# Side-chain replacements in a minibinder against a ParB/Spo0J HTH domain-containing protein

This site poses a mixed chemical problem. It offers a β-strand whose backbone needs hydrogen-bond partners, next to helices where leucines and isoleucines lie among polar and charged residues. A binder has to match the strand's geometry while fitting its side chains to that uneven surface.

The target is a bacterial ParB/Spo0J HTH domain-containing protein, and the binder is a 69-residue minibinder, examined as a ranked series of variants. Every structure and every effect on binding here is computed rather than measured.

Target sequence: MAADFPRDLAEKIEAQKISYGAALSLRFLDETGREAACAFLEELRPSSSLMKEFAQHMVDISKKDGITAGEIIDGLKDITRARSSRKIKTEKVRHALRVRRFPLLTEKENELKDAVKKLSLSQNLSLNYPENMEGKKVSLVIRFKNIAELQKSLDEIKKKSDQLDEFLEIL

Starting binder: SPRPVLRIDQLPPIFRDIRFRPATGELIFPNPDDGRVLRIRLRVGKPQWGVLRDAAGRETEITATLTRQ

This is the structural model for those sequences.
Amino acid sequence: MAADFPRDLAEKIEAQKISYGAALSLRFLDETGREAACAFLEELRPSSSLMKEFAQHMVDISKKDGITAGEIIDGLKDITRARSSRKIKTEKVRHALRVRRFPLLTEKENELKDAVKKLSLSQNLSLNYPENMEGKKVSLVIRFKNIAELQKSLDEIKKKSDQLDEFLEIL
Amino acid sequence: SPRPVLRIDQLPPIFRDIRFRPATGELIFPNPDDGRVLRIRLRVGKPQWGVLRDAAGRETEITATLTRQ
Repeated sequence: MAADFPRDLAEKIEAQKISYGAALSLRFLDETGREAACAFLEELRPSSSLMKEFAQHMVDISKKDGITAGEIIDGLKDITRARSSRKIKTEKVRHALRVRRFPLLTEKENELKDAVKKLSLSQNLSLNYPENMEGKKVSLVIRFKNIAELQKSLDEIKKKSDQLDEFLEIL
Repeated sequence: SPRPVLRIDQLPPIFRDIRFRPATGELIFPNPDDGRVLRIRLRVGKPQWGVLRDAAGRETEITATLTRQ
């Protein structure tokens, strides 16, 4: 197991500083990149599963954008140097890496949020759509006390049909 | 104070010509662009269903529920 890694990673696995799952991704970085990534992960000390996720993101961002892991980590310095708790730092790092790794998904999510806000549906109406855009099911939910309120809700949907069609096209 | 809740799964497109027939309790969602029509009969306290009819006349069941919550 450890013999399948560069020596610097093998030593960190044996010292339990870097998880095996993270090392599987980090081995694709050059020596300088591995050093920067390991120092970052050892300082932040995320859970084993998040360490794996962060390593995967750094490698993939590095390949996608043609930048080093050190450059990625420099972009996170406002988060890591803040006086926040380690938990808050970890959450912000996770978000920042996800945005950088999946810019098109993030853009779609922002368009969806803006479209929902633009709809300004009455409190008794809701659209349920898949989280992270996984799947294609959208449900319309109407809560009403009587037929008059149902008719009012249907009139609102009819009035907002252009905005609702726009929302459905984002999906 | 439970309220009726209408939930339509697998939302069809196009809401511009929604019709409600109180005498029969039917909601009708025609799609003038492709000839599809969704019909939902509202009956409180029972699992509801909608029928999506396409231009060729094929009917597909779409889940709709009307409950008191």

In the starting model, the binder's first strand, Arg3 to Leu11, pairs with the target strand running from Val138 to Phe144. The following loop and the binder's second strand lie against the target's helices. Each round makes one replacement in the incumbent, the best design so far, and is judged against it.

## Round 1: F20L

Binder Phe20, on the second strand, rests against target Ile147, Leu150 and Leu154. Replacing it with leucine is predicted to diminish binding. The variant has no reliable pose, so its contacts are unknown, but a smaller side chain may cover this helical patch less fully.

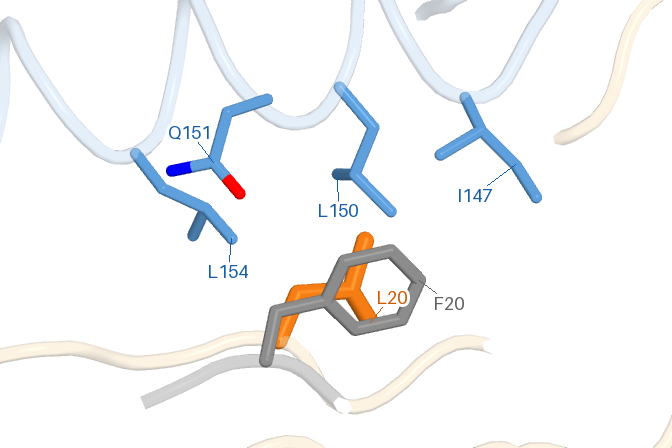
F20L near target Ile147, Leu150, Gln151 and Leu154, with the old side chain gray, the new one orange and target residues blue. Each close-up shows one of several predicted models, with close polar atoms joined by dashes; the text counts only contacts that most of the models share.

## Round 2: F20D

Aspartate now replaces the same ring, opposite target Ile147, Leu150 and Leu154. Computed binding goes down. No dependable geometry emerges, though a carboxylate would presumably give up water here without finding a polar partner among those side chains.

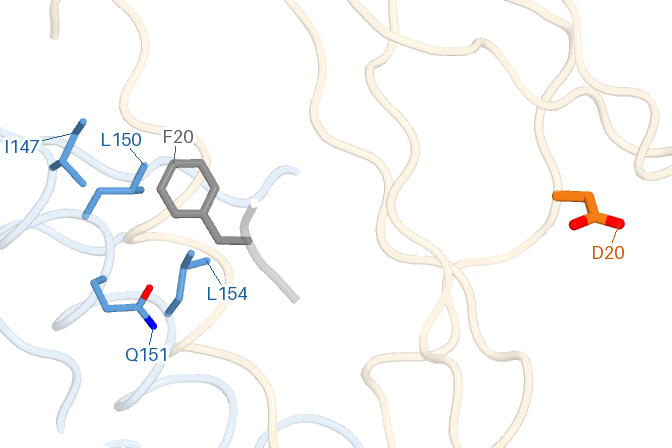
F20D laid onto the earlier pose, beside target Ile147, Leu150 and Leu154.

## Round 3: F20V

Valine puts a short, branched side chain where Phe20 meets the target's Ile147, Leu150 and Leu154. This variant is predicted to bind more weakly. Its placement is uncertain, and the likely shortfall is reach, since valine generally suits a strand well.

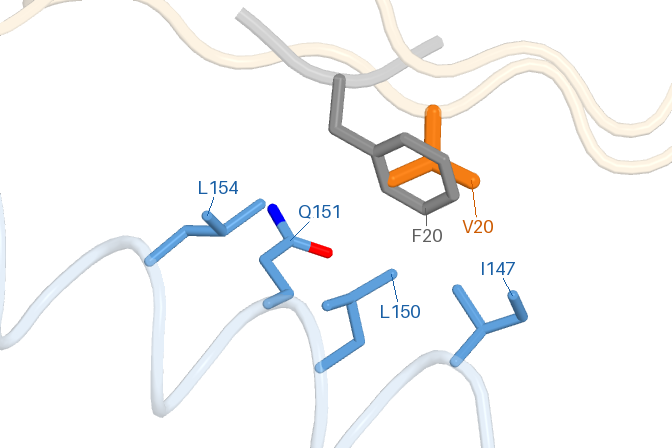
F20V with target Ile147, Leu150, Gln151 and Leu154.

## Round 4: I8M

Binder Ile8, in the first strand, hydrogen-bonds backbone to backbone with target Leu140. Methionine in its place is predicted to destabilize the complex, so the starting design remains the incumbent. There is no trustworthy pose to inspect. Methionine has the same backbone groups, which suggests that isoleucine's β-branched shape helps hold the strand in position.

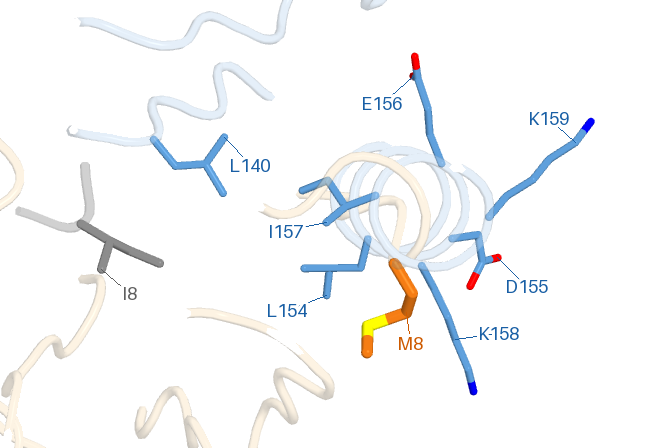
I8M overlaid on the earlier pose, with target residues including Leu140, Leu154 and Ile157.

## Round 5: I14L

Binder Ile14 sits in the loop and only grazes target Asp165. Exchanging it for its isomer leucine is predicted to boost binding, and I14L is carried forward.

Leu14 makes equally little contact with that aspartate, while binder Arg16 gains a contact with target Ser161. The local contacts do not explain the result. Possibly, moving the branch point away from the backbone lets the loop settle differently.

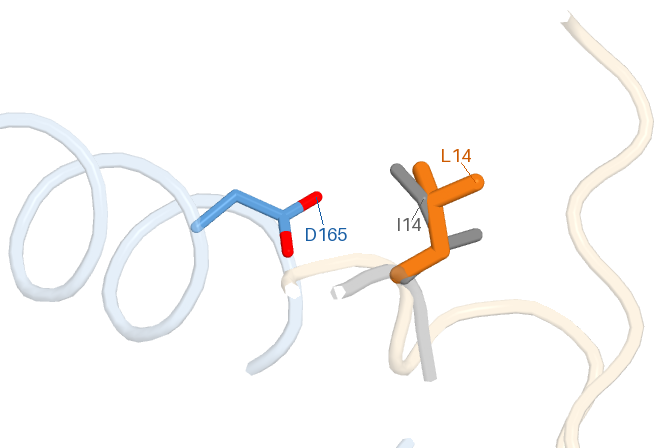
I14L beside target Asp165.

## Round 6: L6E

Glutamate replaces binder Leu6, a first-strand residue that both lies against target Ile142 and hydrogen-bonds to its backbone. Computed binding goes down sharply. The variant cannot be placed with confidence, but the probable cost is putting a charge against a nonpolar part of the target strand.

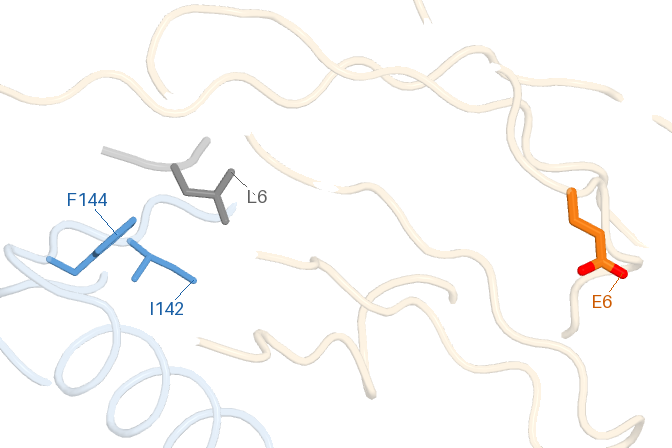
L6E laid onto the earlier pose, next to target Ile142 and Phe144.

## Round 7: P12L

Binder Pro12 follows the first strand and brushes target Leu168. With leucine there, the design is predicted to bind much more weakly. No reliable pose results, and losing so faint a contact hardly accounts for the drop. Proline restricts backbone rotation, so it may set the direction of the loop.

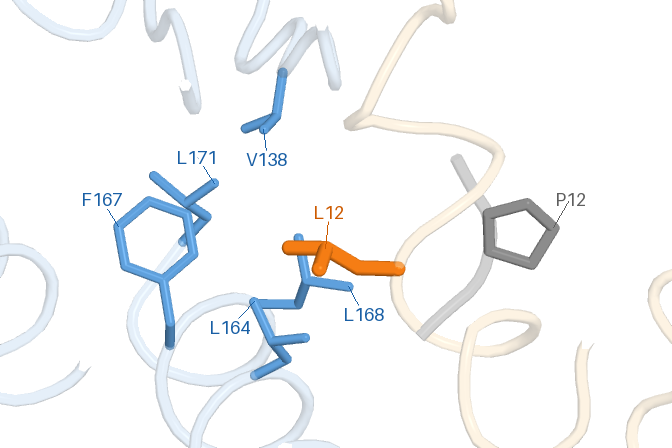
P12L on the earlier pose, with target Val138, Leu164, Phe167, Leu168 and Leu171.

## Round 8: F20L

Leucine again replaces Phe20, this time in the incumbent carrying I14L, where the ring still touches target Ile147, Leu150 and Leu154. The replacement is predicted to diminish binding.

Here the contacts can be read: Leu20 keeps target Leu150 but loses Ile147 and Leu154. That supports the inference that phenylalanine spans successive turns of the helix, whereas leucine reaches only the middle of the patch.

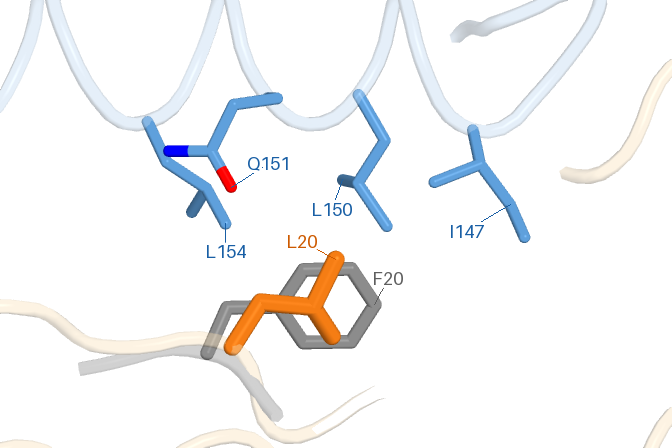
F20L among target Ile147, Leu150, Gln151 and Leu154.

## Round 9: L6Y

Tyrosine brings an aromatic ring to the strand position where binder Leu6 meets target Ile142. It is predicted to destabilize the complex severely. Without a credible pose the cause is conjecture, but a rigid ring with a polar tip may not fit the space that leucine occupies.

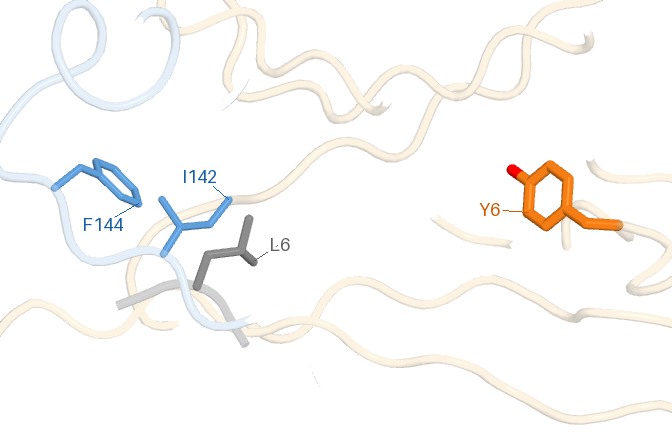
L6Y superimposed on the earlier pose, near target Ile142 and Phe144.

## Round 10: F20Y

This replacement adds only a hydroxyl to binder Phe20, the ring facing target Ile147, Leu150 and Leu154. Computed binding goes down. The new contacts are unresolved. An aromatic ring alone appears insufficient, perhaps because the hydroxyl crowds the patch or lacks a hydrogen-bond partner.

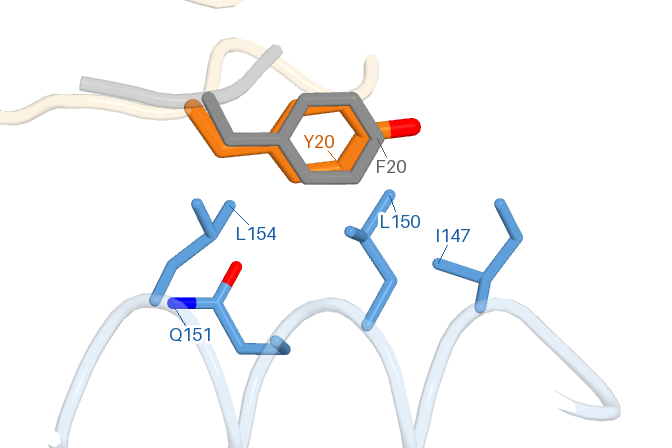
F20Y alongside target Ile147, Leu150, Gln151 and Leu154.

## Round 11: R16N

Binder Arg16, in the loop, touches target Ser161 in the incumbent and forms a salt bridge with target Asp162 in the starting model. The asparagine variant is predicted to bind far more weakly. Its arrangement on the target is unclear. A short polar amide probably gives up arginine's reach and charge while offering little in return.

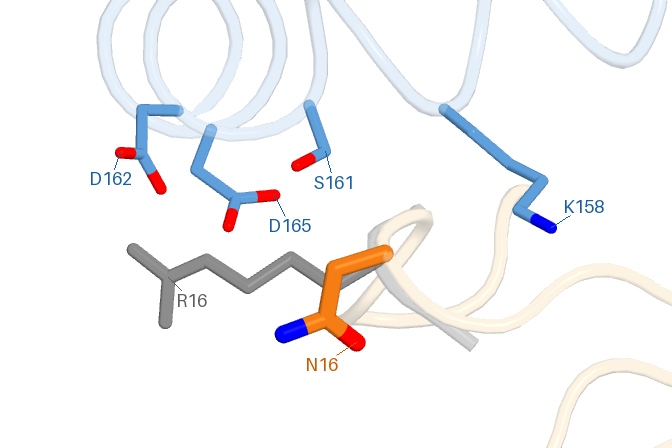
R16N with target Lys158, Ser161, Asp162 and Asp165.

## Round 12: I8Q

Glutamine takes the place of binder Ile8, the backbone partner of target Leu140. Computed binding goes down steeply, and no convincing pose remains. Like methionine, glutamine is flexible and lacks β-branching. Its polarity may add a further penalty, although the two were tried in different incumbents.

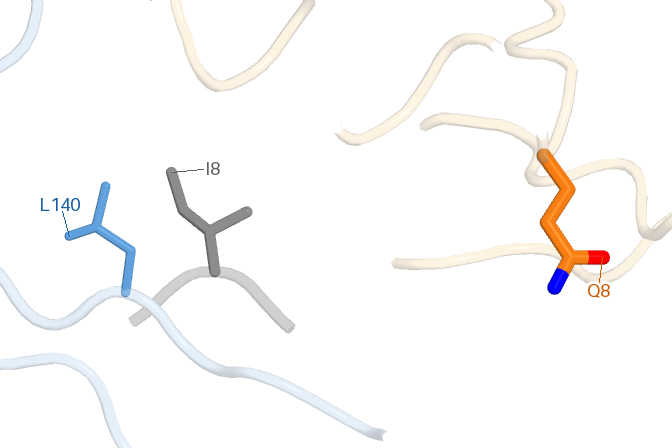
I8Q laid onto the earlier pose, beside target Leu140.

## Round 13: R3W

Binder Arg3 opens the first strand, where it leans on target Arg143, hydrogen-bonds to that residue's backbone and forms a salt bridge with target Glu149. Tryptophan here is predicted to diminish binding greatly. Its contacts cannot be assigned. An indole cannot keep the salt bridge, and its bulk may also disturb the end of the paired strands.

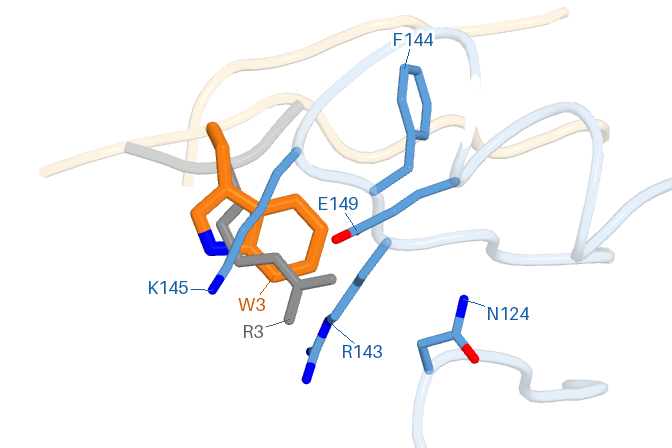
R3W near target Asn124, Arg143, Phe144, Lys145 and Glu149.

## Round 14: V5R

Arginine replaces binder Val5, which sits against target Arg143 from the first strand. The change is predicted to destabilize the complex strongly. No pose is secure, but placing one positive charge beside another is a plausible cause, as is losing a residue that favors strands.

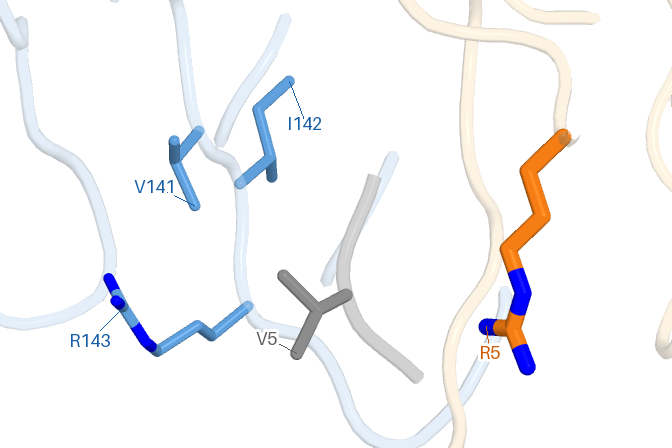
V5R overlaid on the earlier pose, with target Val141, Ile142 and Arg143.

## Round 15: F20I

Isoleucine stands in for binder Phe20 opposite target Ile147, Leu150 and Leu154. The variant is predicted to bind much more weakly, leaving the I14L design as incumbent. It has no well-defined position on the target. Isoleucine presumably lacks the ring's reach and flat face, though the contacts do not explain why it fares worse than leucine.

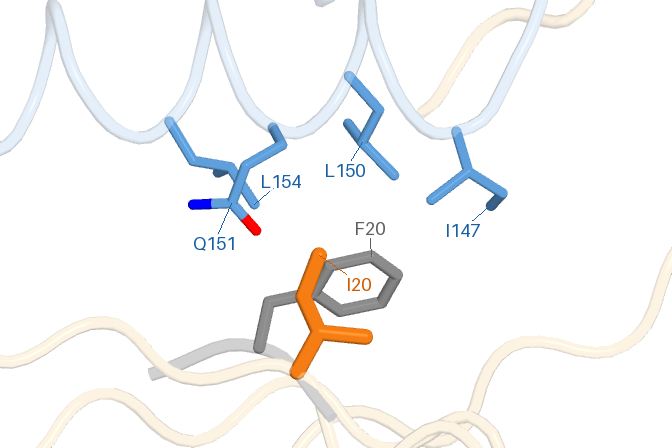
F20I with target Ile147, Leu150, Gln151 and Leu154.

## Round 16: R16F

Phenylalanine replaces binder Arg16, the loop residue touching target Ser161. Computed binding goes up by a large margin, and R16F joins I14L in the incumbent.

Phe16 lies against target Ile157, Ser161, Leu164, Asp165 and Leu168. Its neighbor, binder Phe15, loses its own contacts with target Ile157, Leu164 and Leu168, so the new ring seems to take over that patch. Binder Asp17 also comes against target Lys158, and binder Phe20 gains a backbone hydrogen bond to target Gln151.

The likely reading is that anchoring the loop through position 16 seats this whole stretch better along the helices. Asparagine also removes the charge but offers no comparable nonpolar surface, which would explain its opposite outcome.

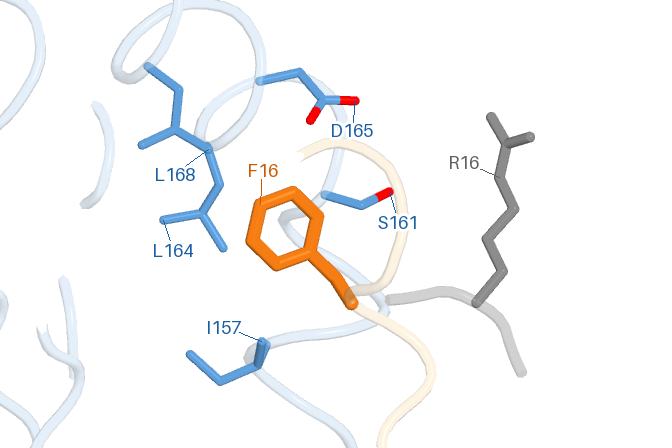
R16F with the old binder laid onto the new pose, showing target Ile157, Ser161, Leu164, Asp165 and Leu168.

## Round 17: P4Y

Binder Pro4, early in the first strand, contacts target Phe144 and hydrogen-bonds with its backbone. Tyrosine at this position is predicted to stabilize the complex, and P4Y is carried forward with I14L and R16F.

Tyr4 keeps both interactions while its neighbors rearrange. Binder Pro2 now meets target Arg143 and Phe144. Binder Arg3 gains a backbone hydrogen bond with target Phe144, giving up its packing against those residues and its salt bridge to target Glu149. Removing proline may let the strand pairing extend, but no variant separates that effect from adding the ring.

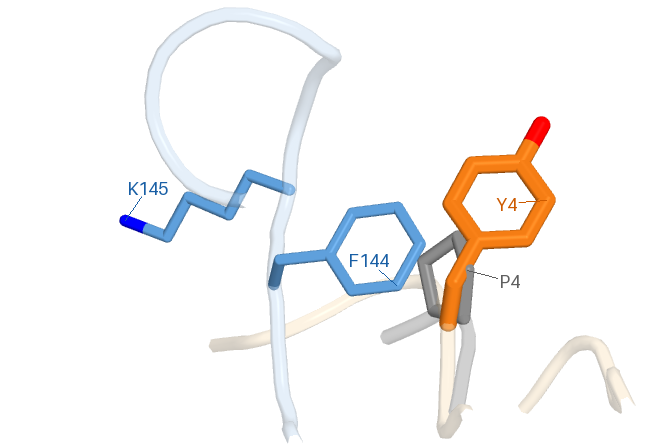
P4Y beside target Phe144 and Lys145.

## Round 18: L6R

Arginine replaces binder Leu6, which still pairs with and rests against target Ile142. This is predicted to diminish binding drastically, and it leaves no interpretable pose. With glutamate and tyrosine also ranking far lower, the position seems to need a moderately sized nonpolar side chain and to reject charge of either sign.

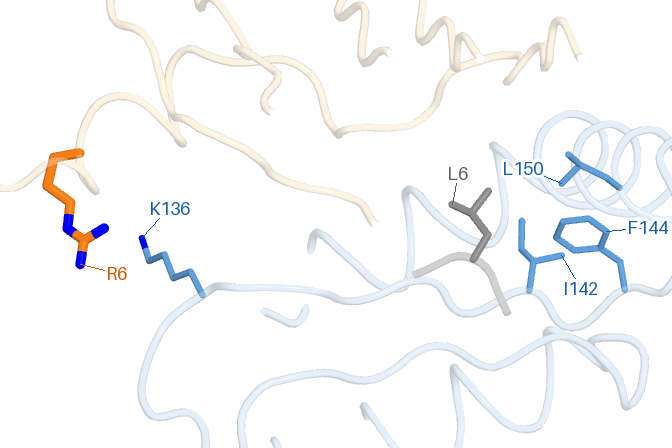
L6R on the earlier pose, with target Lys136, Ile142, Phe144 and Leu150.

## Round 19: F16L

In the incumbent, binder Phe16 touches target Ile157, Leu164 and Leu168. Replacing it with leucine leaves computed binding essentially unchanged, and the incumbent keeps phenylalanine.

Leu16 holds on to target Ile157 and Leu164, and touches Ser161 instead of Leu168. This suggests that nonpolar bulk matters more here than aromaticity, in contrast to the same replacement at binder position 20.

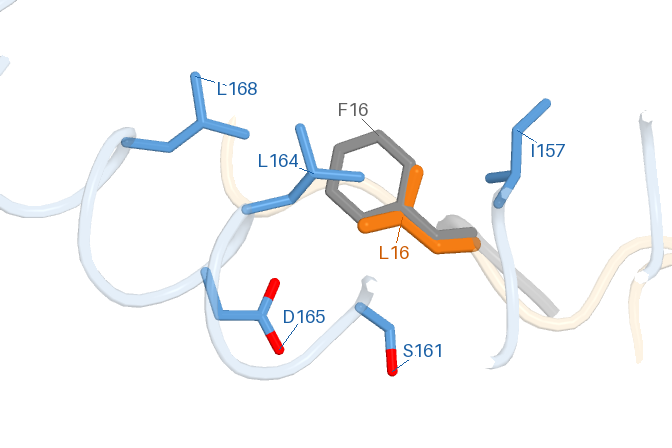
F16L among target Ile157, Ser161, Leu164, Asp165 and Leu168.

## The top-ranked design: P4Y, I14L and R16F

The best design of the series combines these three replacements. It is predicted to bind far more tightly than the start, and its interface is modelled with confidence.

Final binder: SPRYVLRIDQLPPLFFDIRFRPATGELIFPNPDDGRVLRIRLRVGKPQWGVLRDAAGRETEITATLTRQ

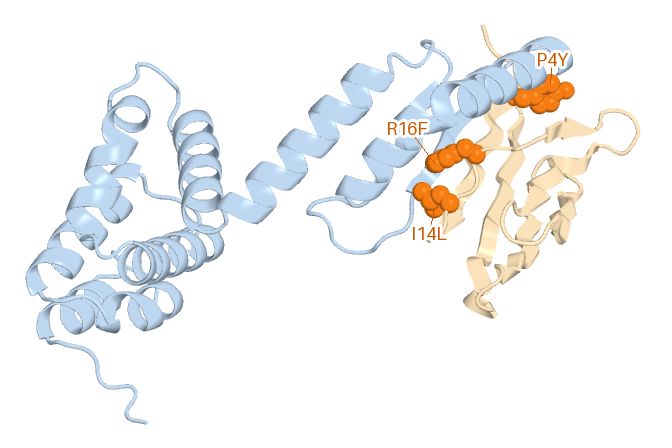
The whole final complex, with the target pale blue, the binder pale orange and the side chains that differ from the start as orange spheres.

## What this target wants from a binder

The predictions favor a binder strand paired with target Val138 to Phe144, held through the backbones of binder residues 3, 4, 6, 8 and 10. Side chains still matter along it. Leucine is preferred at 6 over charged residues or tyrosine, isoleucine at 8 over methionine or glutamine, and tyrosine at 4 over proline. Tryptophan at 3 is disfavored, as is arginine in place of binder Val5, next to target Arg143.

Against the helices, the predictions favor two nonpolar anchors. Binder position 16 accepts phenylalanine or leucine to cover target Ile157 and Leu164, while arginine and especially asparagine rank far lower. Binder position 20, facing target Ile147 and Leu150, is stricter: phenylalanine outranks the aliphatic, acidic and hydroxyl-bearing alternatives tried.

In the binder loop joining strand to anchors, the predictions favor keeping proline at 12 and using leucine at 14, probably because they shape the chain that presents those anchors to the target.